The target is the chi subunit of DNA polymerase III from Pseudomonadota, part of the machinery that copies the bacterial chromosome.

Target sequence: MTEIDFYSGGGDRLHTACRLVATAVRKGFKVMIYAPDMATVEQIDKLLWTFSATDFIPHCQTDDKLAEFTPVTLSDSGRNPPHDDVLLNLGPENPPFFSRFRRLIEIAGNTDEDTQAARKRYRFYQDRGYEIRHHRLGAV

The starting design is a 64-residue minibinder: NEKEAIKELRELARRITKRALKRAGIDPKEALPYQTGMPGFNLWSEEDKKEFKKEREKILKKYQ

Here is the predicted structure of the unmutated complex.
């Protein structure tokens, strides 16, 4: 059953995602980042290139032929994931395919819209009996 | 600016991945048709990773 790590209080959702992805990759996990909105896909792609002065996050699109050789992939559909390891959700709703993954990372974000959507996702998982580890981050 | 830095980073990553594909006996035309992202990182040698890290630092400083 998918294990869910839900992060809140860490400021901007996209920068938080970069930090969490960097940690996961350092630990040897493979990550698929899901964002059904193209603007979000473009924003996270840019941040993954530049978010850290000293470290970088190797990534490509999930439909790339070399996705299986790449620790992080970006998907706007969730189709044909190259692994079942870690899913990171940047969409407003629960990803319909999330249960195929061993772990799900959820991030509440810091706007009213983000936090309201995050509460709905939290309730969805909770109502279905998923184990949720809630992490309260400090802003930076 | 950031857009130019990312363009240079993509080009650097693409060159390194082409070299890694050739070393692995994979035709780059078959595997690497586009410029998006940094595909194929797990095929990079330790020397490739060191080169990228070093050159990335130079690129980011150039545009800071």
């Amino acid at each position: 059953m998918t294990e869910i790590d839900f992060y809140s209080g860490g400021g901007d959702r996209l920068h938080t995602a970069c930090r969490l992805v960097a940690t996961a990759v350092r630990k040897g996990f493979k990550v698929m980042i899901y964002a059904p909105d193209m603007a979000t896909v473009e924003q996270i792609d840019k941040l993954l290139w530049t978010f850290s002065a000293t470290d970088f996050i190797p990534h490509c699109q999930t439909d790339d032929k070399l996705a299986e050789f790449t620790p992080v992939t970006l998907s706007d559909s969730g189709r044909n994931p190259p692994h079942d390891d870690v899913l990171l959700n940047l969409g407003p709703e629960n990803p319909p395919f999330f249960s195929r993954f061993r772990r799900l990372i959820e991030i509440a974000g810091n706007t009213d819209e983000d936090t309201q959507a995050a509460r709905k996702r939290y309730r969805f998982y909770q109502d279905r009996g998923y184990e949720i580890r809630h992490h309260r981050l400090g802003a930076v | 600016n950031e857009k130019e830095a990312i363009k240079e980073l993509r080009e650097l990553a693409r060159r390194i991945t082409k070299r890694a594909l050739k070393r692995a006996g994979i035709d780059p035309k078959e595997a690497l048709p586009y410029q998006t992202g940094m595909p194929g990182f797990n095929l990079w040698s330790e020397e490739d990773k060191k080169e990228f890290k070093k050159e990335r630092e130079k690129i980011l400083k150039k545009y800071q």

The site on the target runs from a helix bearing Asp45, Lys46 and Trp49 through a long, mostly looped stretch. It offers hydrophobic surface at Trp49, Phe56, Pro58, Leu66, Phe69 and Pro71, with Lys30 on a nearby strand. The binder meets it with two helices and the loop between them.

Every structure and binding change here is a computational prediction, unconfirmed by measurement. Each design mutates the best binder so far, the incumbent, and its mutations carry forward only if it takes the incumbent's place.

Is it true that changing isoleucine 6 to valine and asparagine 42 to arginine would leave binding unaffected? No, predicted binding drops. Ile6 rests against the target's Lys46, Trp49 and Thr50, whereas the shorter valine reaches only the tryptophan. Arg42 keeps the backbone hydrogen bond to target Phe69 but brings a positive charge close to target Lys30. Lost packing and charge repulsion could both contribute.

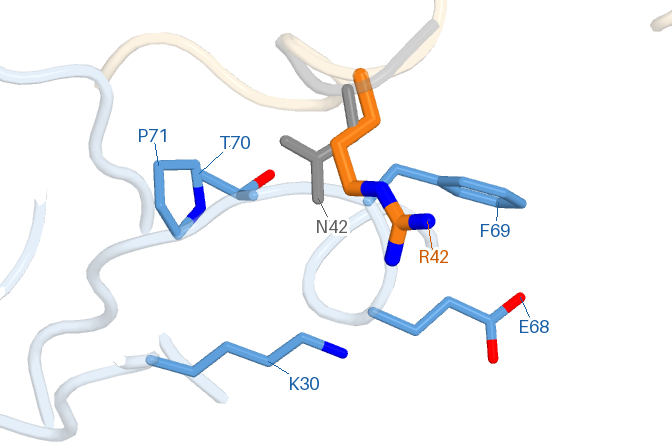
Asparagine 42 to arginine, with the old side chain in gray, the new one in orange and target residues, including Lys30 and Phe69, in blue. Dashes in these pictures mark polar contacts in a single prediction; a bond that most other predictions lack is treated as absent in the text.

Is binding diminished in the design with glycine 40 to lysine and arginine 56 to alanine? Yes, the prediction is far worse, with no reliable placement of the binder. In the incumbent, Gly40 hydrogen bonds through its backbone to target Thr70, and Arg56 bonds to the target backbone at Trp49, Ser52, Ala53 and Asp55. Alanine cannot replace those side-chain bonds, and lysine may crowd the loop.

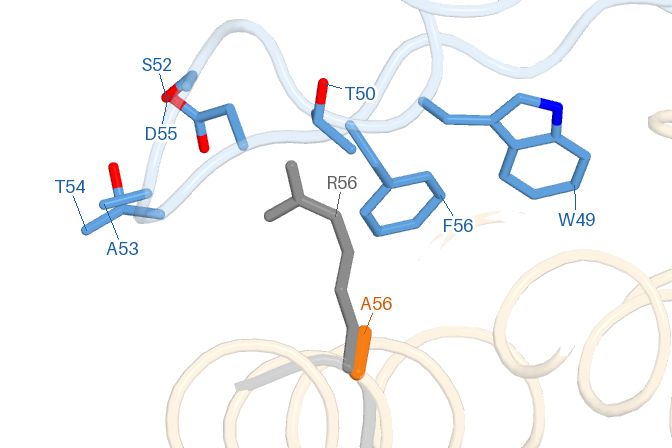
Arginine 56 to alanine, laid onto the incumbent's pose near target Trp49, Ser52, Asp55 and Phe56.

Is glycine 37 to leucine predicted to strengthen or weaken binding? It is predicted to weaken it greatly, leaving the bound arrangement uncertain. Gly37 only grazes the target's Trp49 and His59, so its value probably lies in its small size or in backbone angles that other residues adopt poorly.

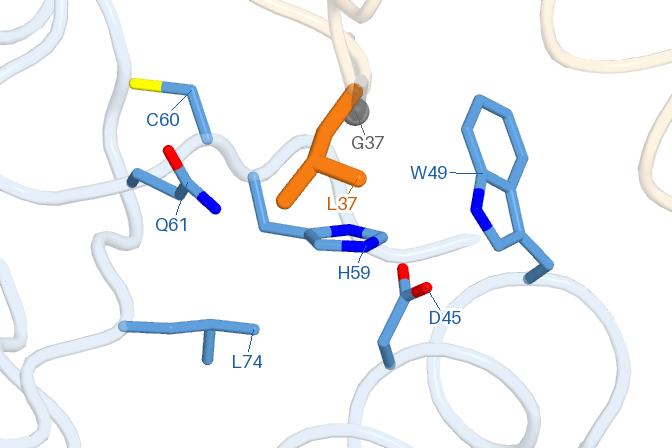
Glycine 37 to leucine, beside target Trp49, His59 and Cys60.

Could asparagine 42 to aspartate cost the binder some of its grip? No, the modelled grip tightens, and this design becomes the incumbent. Asp42 retains the backbone pairing and packing with target Phe69, and trades asparagine's extra hydrogen bond to that residue for a salt bridge with target Lys30. The side chains are nearly the same size, so complementary charge is the likely benefit, which also fits the poorer showing of the Arg42 design.

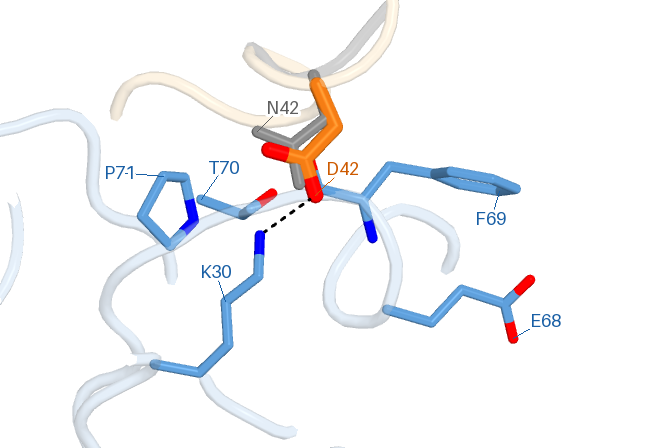
Asparagine 42 to aspartate, with target Lys30, Glu68 and Phe69.

Is it true that proline 39 to arginine would leave binding unaffected? No, computed binding falls steeply, and no dependable complex emerges. Pro39 nestles against the target's Cys60, Asp64 and Leu66. Its compact ring also restrains the binder's backbone, a job for which long, flexible arginine seems poorly suited.

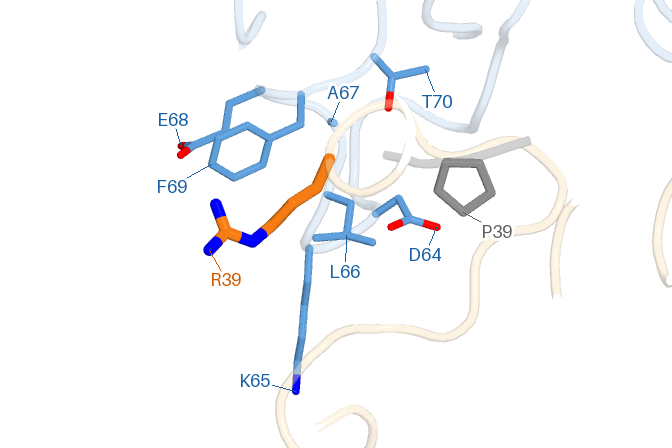
Proline 39 to arginine, superimposed on the incumbent's pose near target Asp64 and Leu66.

Is binding diminished with glutamate 2 to methionine and lysine 53 to threonine? No, it is predicted to stay about the same, so the incumbent remains. Met2 leans on target Thr50, which the glutamate only brushes, while Thr53, like the lysine, makes only faint contact with target Phe56. These peripheral adjustments appear to count for little.

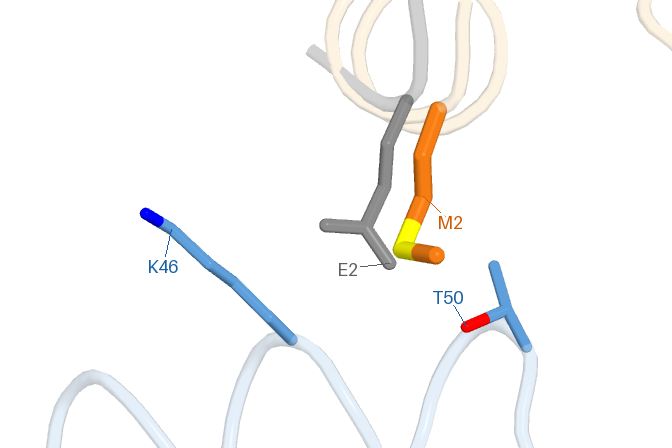
Glutamate 2 to methionine, next to target Lys46 and Thr50.

Is the pairing of glycine 37 to leucine with methionine 38 to lysine predicted to strengthen or weaken binding? It is predicted to weaken it severely, with no trustworthy binding geometry. Met38 lies among the target's Trp49, Phe56 and Pro58 and pairs its backbone with target His59. A charge should be unwelcome in such oily surroundings, but Leu37 is already very damaging alone, so the lysine's share is unknown.

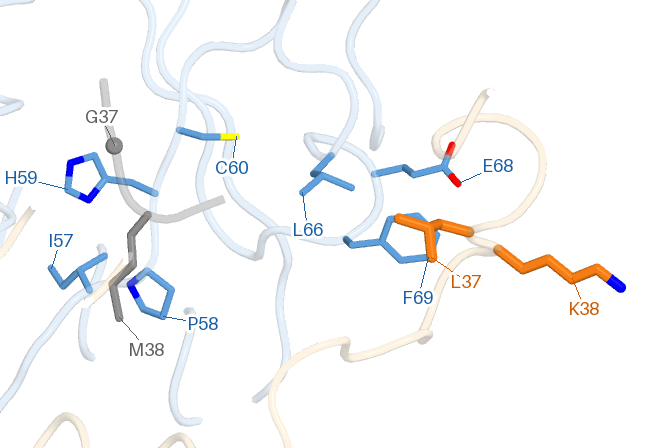
Methionine 38 to lysine and glycine 37 to leucine, laid onto the incumbent's pose by target Pro58, His59 and Cys60.

Could threonine 17 to asparagine and alanine 31 to leucine loosen the binder's hold? No, the predicted hold is firmer, and both mutations join Asp42 in the incumbent. Leu31 settles against target Leu66, which alanine scarcely reaches, while Asn17 gives up threonine's faint contact with that residue. Elsewhere, binder Phe52 gains target Trp49, though binder Pro39 and Leu43 lose target Leu66 and Phe69, respectively. The meeting of two leucines is a plausible source of the gain, but neither mutation is tested alone.

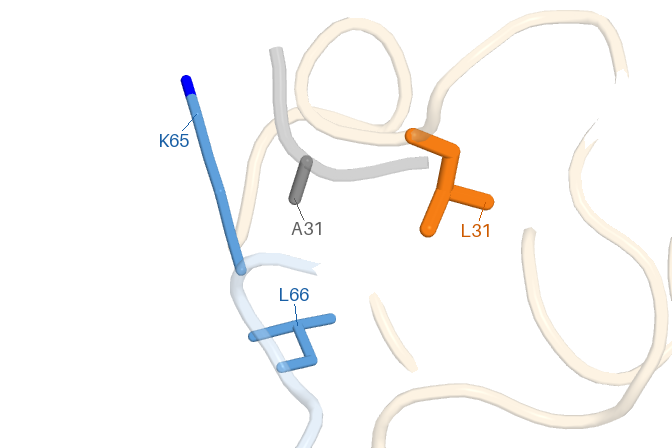
Alanine 31 to leucine, alongside target Lys65 and Leu66.

Is it true that leucine 21 to valine and lysine 53 to glutamine would leave binding unaffected? Yes, predicted binding is essentially unaffected, and neither is kept. Val21 preserves the contact with target Leu66. Gln53 turns lysine's glancing contacts into a hydrogen bond to the backbone of target Thr54 and packing against target Phe56, and binder Gly40 gains a backbone bond to target Leu66. Extra contacts do not guarantee a better design.

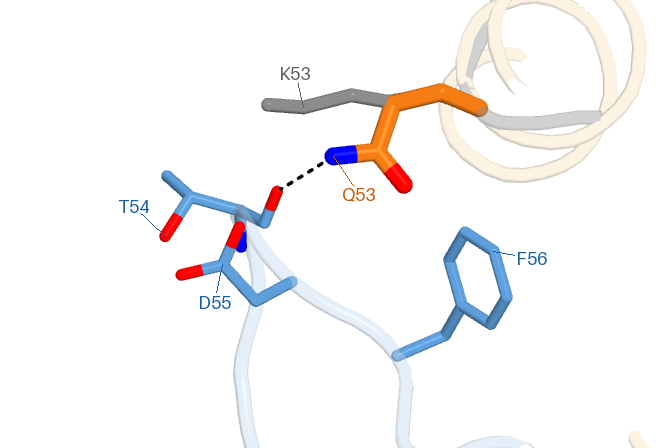
Lysine 53 to glutamine, with target Thr54, Asp55 and Phe56.

Is binding diminished in the lysine 3 to glutamate design? No, computed binding holds about level, and the incumbent stays. Lys3 has no lasting contact with the target, and Glu3 only skims its Lys46. The opposite charges form no salt bridge, which may be why the reversal matters so little.

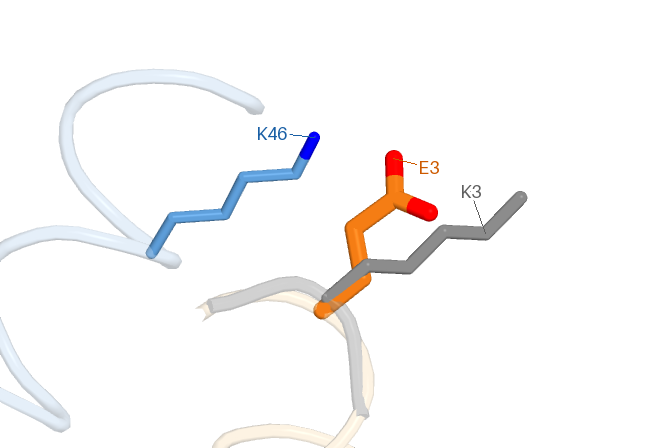
Lysine 3 to glutamate, near target Lys46.

Are isoleucine 26 to leucine and phenylalanine 41 to asparagine predicted to strengthen or weaken binding? They are predicted to weaken it. Phe41 fits against the target's Phe56, Pro58 and Pro71, whereas Asn41 lies against target Phe69 and Thr70 and loses the backbone bond to Phe69. Binder Met38 also slips away from target Trp49, Phe56 and Pro58. Position 26 gives up only a slight touch on target Leu66, so removing the aromatic ring is the likelier cause.

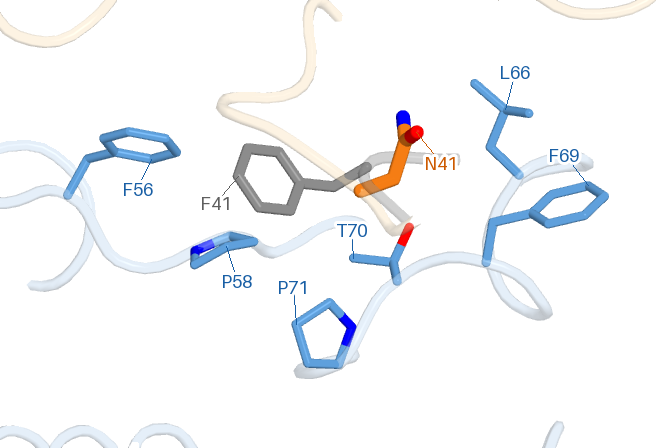
Phenylalanine 41 to asparagine, among target Phe56, Pro58, Phe69 and Pro71.

Could tyrosine 34 to lysine cost the binder some of its grip? No, the modelled grip stays much as before, and the incumbent stands. Neither side chain engages the target consistently, so even a marked change in chemistry seems to have little to disturb.

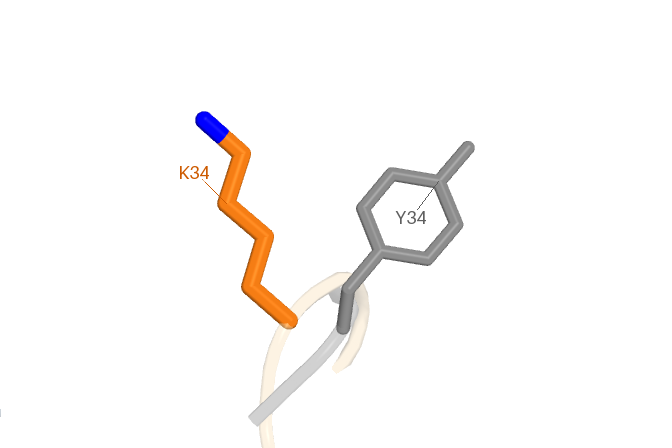
Tyrosine 34 to lysine, with no target residue close enough to be drawn.

Is it true that isoleucine 26 to leucine, tyrosine 34 to lysine and glutamine 35 to methionine would leave binding unaffected? No, predicted binding rises, and all three pass into the incumbent. None of the new side chains contacts the target steadily, and of the old ones only Ile26 grazes it. Elsewhere, binder Leu31 gains target Lys65 and binder Leu43 regains target Phe69, while binder Pro39 loses target Asp64. The loop may settle differently, but the contacts do not clearly explain the gain.

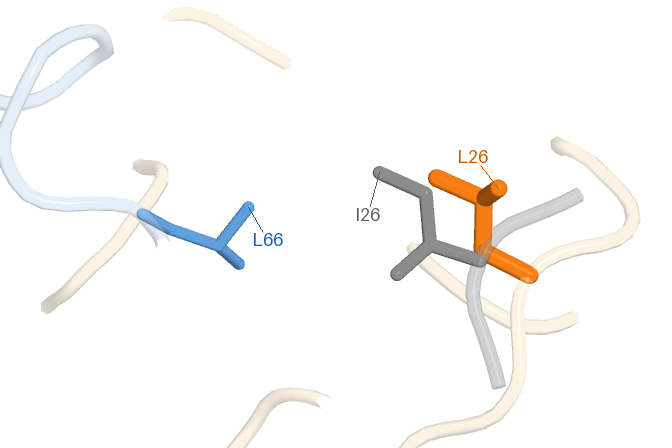
Isoleucine 26 to leucine, near target Leu66.

Is binding diminished with leucine 9 to tyrosine and glycine 40 to leucine? Yes, it is predicted to be greatly diminished, and the binder cannot be placed with any certainty. Leu9 normally sits against target Trp49, and the Gly40 backbone bonds to target Thr70. Both mutations add bulk where room may be scarce, and either could be responsible.

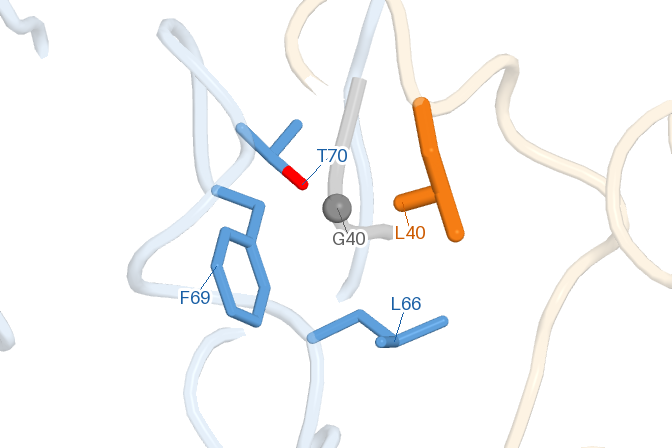
Glycine 40 to leucine, beside target Leu66, Phe69 and Thr70.

Is the design with leucine 9 to arginine, leucine 31 to glutamate and proline 39 to leucine predicted to bind more strongly or more weakly? Far more weakly, according to the prediction, which yields no convincing complex. Charges replace the leucines that cover the target's Trp49, Lys65 and Leu66, and the proline against target Cys60 disappears. Any of these changes could unsettle the interface.

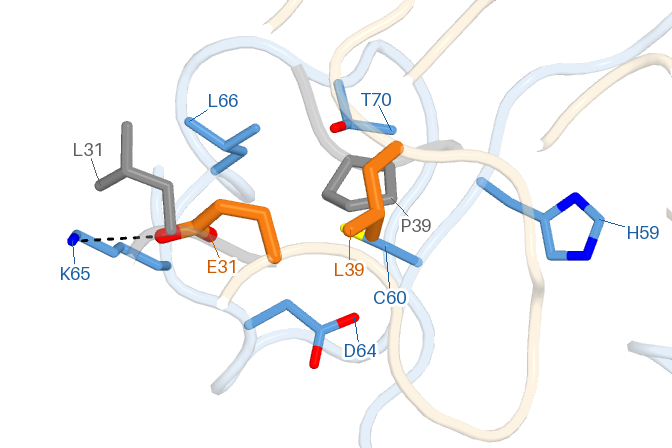
Proline 39 to leucine and leucine 31 to glutamate, with target Cys60, Lys65 and Leu66.

Could proline 39 to valine and aspartate 42 to glutamate loosen the binder's hold? Yes, the computed hold loosens sharply, though the contacts do not show why. Glu42 keeps aspartate's interactions with target Lys30 and Phe69, and Val39 touches target Asp64 and Leu66 as well as proline's partner, Cys60. Losing proline's rigidity would fit the other designs mutated at position 39, but the longer acid may also carry a cost.

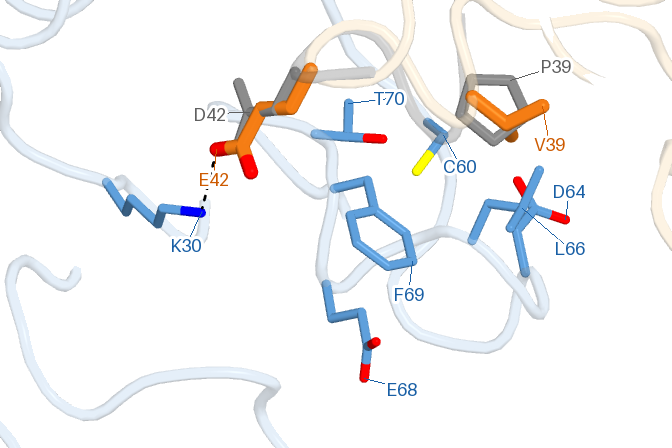
Aspartate 42 to glutamate and proline 39 to valine, with target Lys30, Cys60, Leu66 and Phe69.

Is it true that phenylalanine 41 to tryptophan and glutamate 57 to phenylalanine would leave binding unaffected? No, binding is expected to drop. Trp41 keeps the same partners as Phe41, and Phe57 rests on target Ala53, which glutamate hardly reaches. Along the second helix, binder Lys53 loses target Phe56, binder Arg56 swaps its bond to target Asp55 for one to Ala53, and binder Leu60 gains target Thr50. The larger rings may subtly shift the fit, though neither can be singled out.

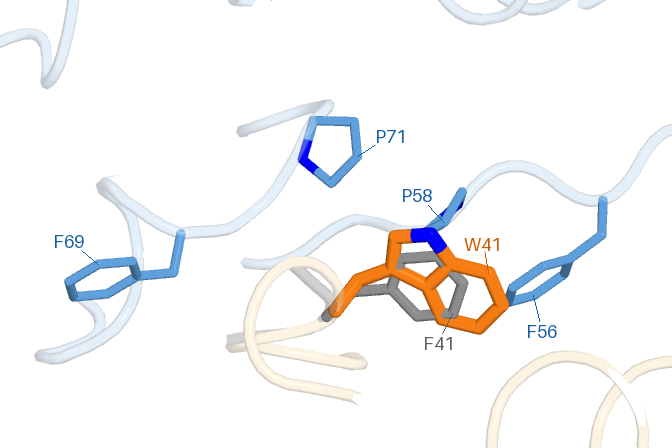
Phenylalanine 41 to tryptophan, among target Phe56, Pro58, Phe69 and Pro71.

Is binding diminished with glycine 40 to alanine and aspartate 42 to glycine? Yes, predicted binding is diminished. Ala40 loses the hydrogen bond to target Thr70, and Gly42 loses both the salt bridge to target Lys30 and the backbone bond to target Phe69. Binder Phe41 loses its own bond to that phenylalanine, and binder Leu21 and Leu31 leave target Leu66, suggesting that the whole loop is displaced.

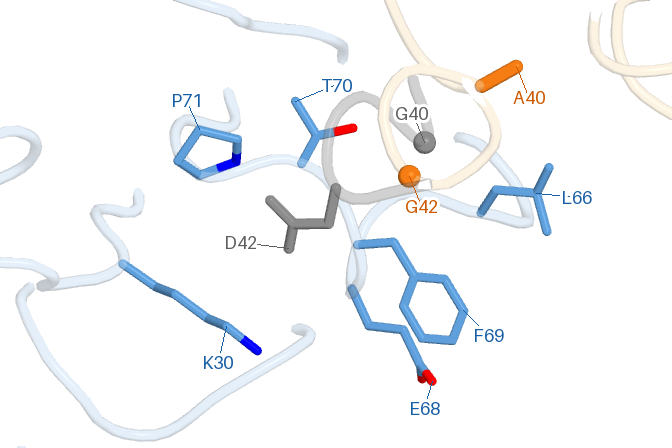
Aspartate 42 to glycine and glycine 40 to alanine, near target Lys30, Phe69 and Thr70.

Is glutamate 57 to leucine predicted to strengthen or weaken binding? Neither; predicted binding stays about the same, and the mutation is not kept. Glutamate lightly brushes the target's Ala53 and Thr54, and leucine brushes only the alanine, so the added hydrophobic surface apparently finds little to cover.

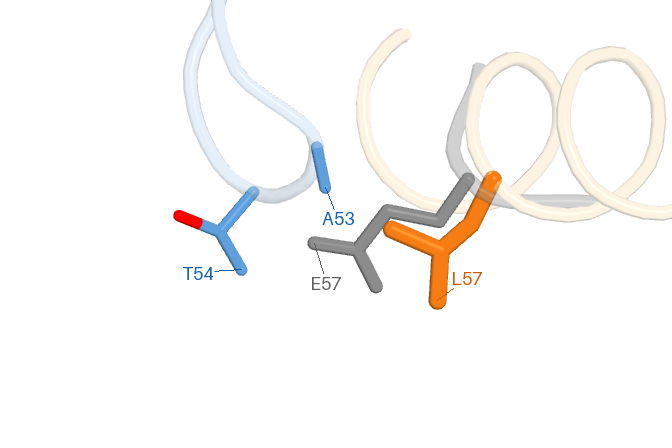
Glutamate 57 to leucine, next to target Ala53 and Thr54.

The best design overall is the standing incumbent, which carries threonine 17 to asparagine, isoleucine 26 to leucine, alanine 31 to leucine, tyrosine 34 to lysine, glutamine 35 to methionine and asparagine 42 to aspartate. It is predicted to bind far better than the starting design, and its interface is modelled with confidence.

Final sequence: NEKEAIKELRELARRINKRALKRAGLDPKELLPKMTGMPGFDLWSEEDKKEFKKEREKILKKYQ

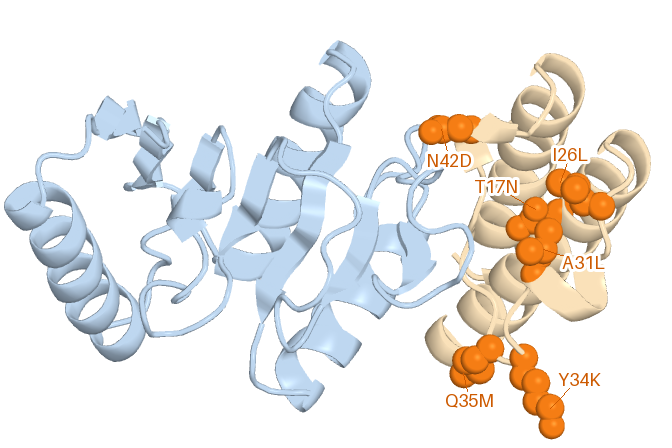
The final complex, with the target in pale blue, the binder in pale orange and side chains that differ from the start as orange spheres.

What does this target want from a binder? The predictions favor hydrophobic cover for its exposed rings and leucine. Binder Ile6, Leu9, Ala13, Met38 and Phe52 gather around target Trp49; binder Met38 and Phe41 share target Phe56 and Pro58; and binder Leu21 and Leu31 meet target Leu66. Polar contacts frame this surface, with binder Arg10 pairing with target Asp45 and binder Arg56 bonding to the target backbone. The clearest single gain is aspartate at binder position 42, opposite target Lys30.

The predictions also favor preserving the binder's loop from Gly37 to Phe41, with its small glycines, rigid proline and backbone bonds to target His59, Phe69 and Thr70. Every design that alters this stretch fares worse, although only positions 37 and 39 are mutated alone. Positions 2, 3, 34, 53 and 57 look more forgiving. The changes to avoid are added bulk at 37 or 40, loss of proline at 39, a positive charge at 42, and polar or charged side chains in place of the hydrophobic anchors.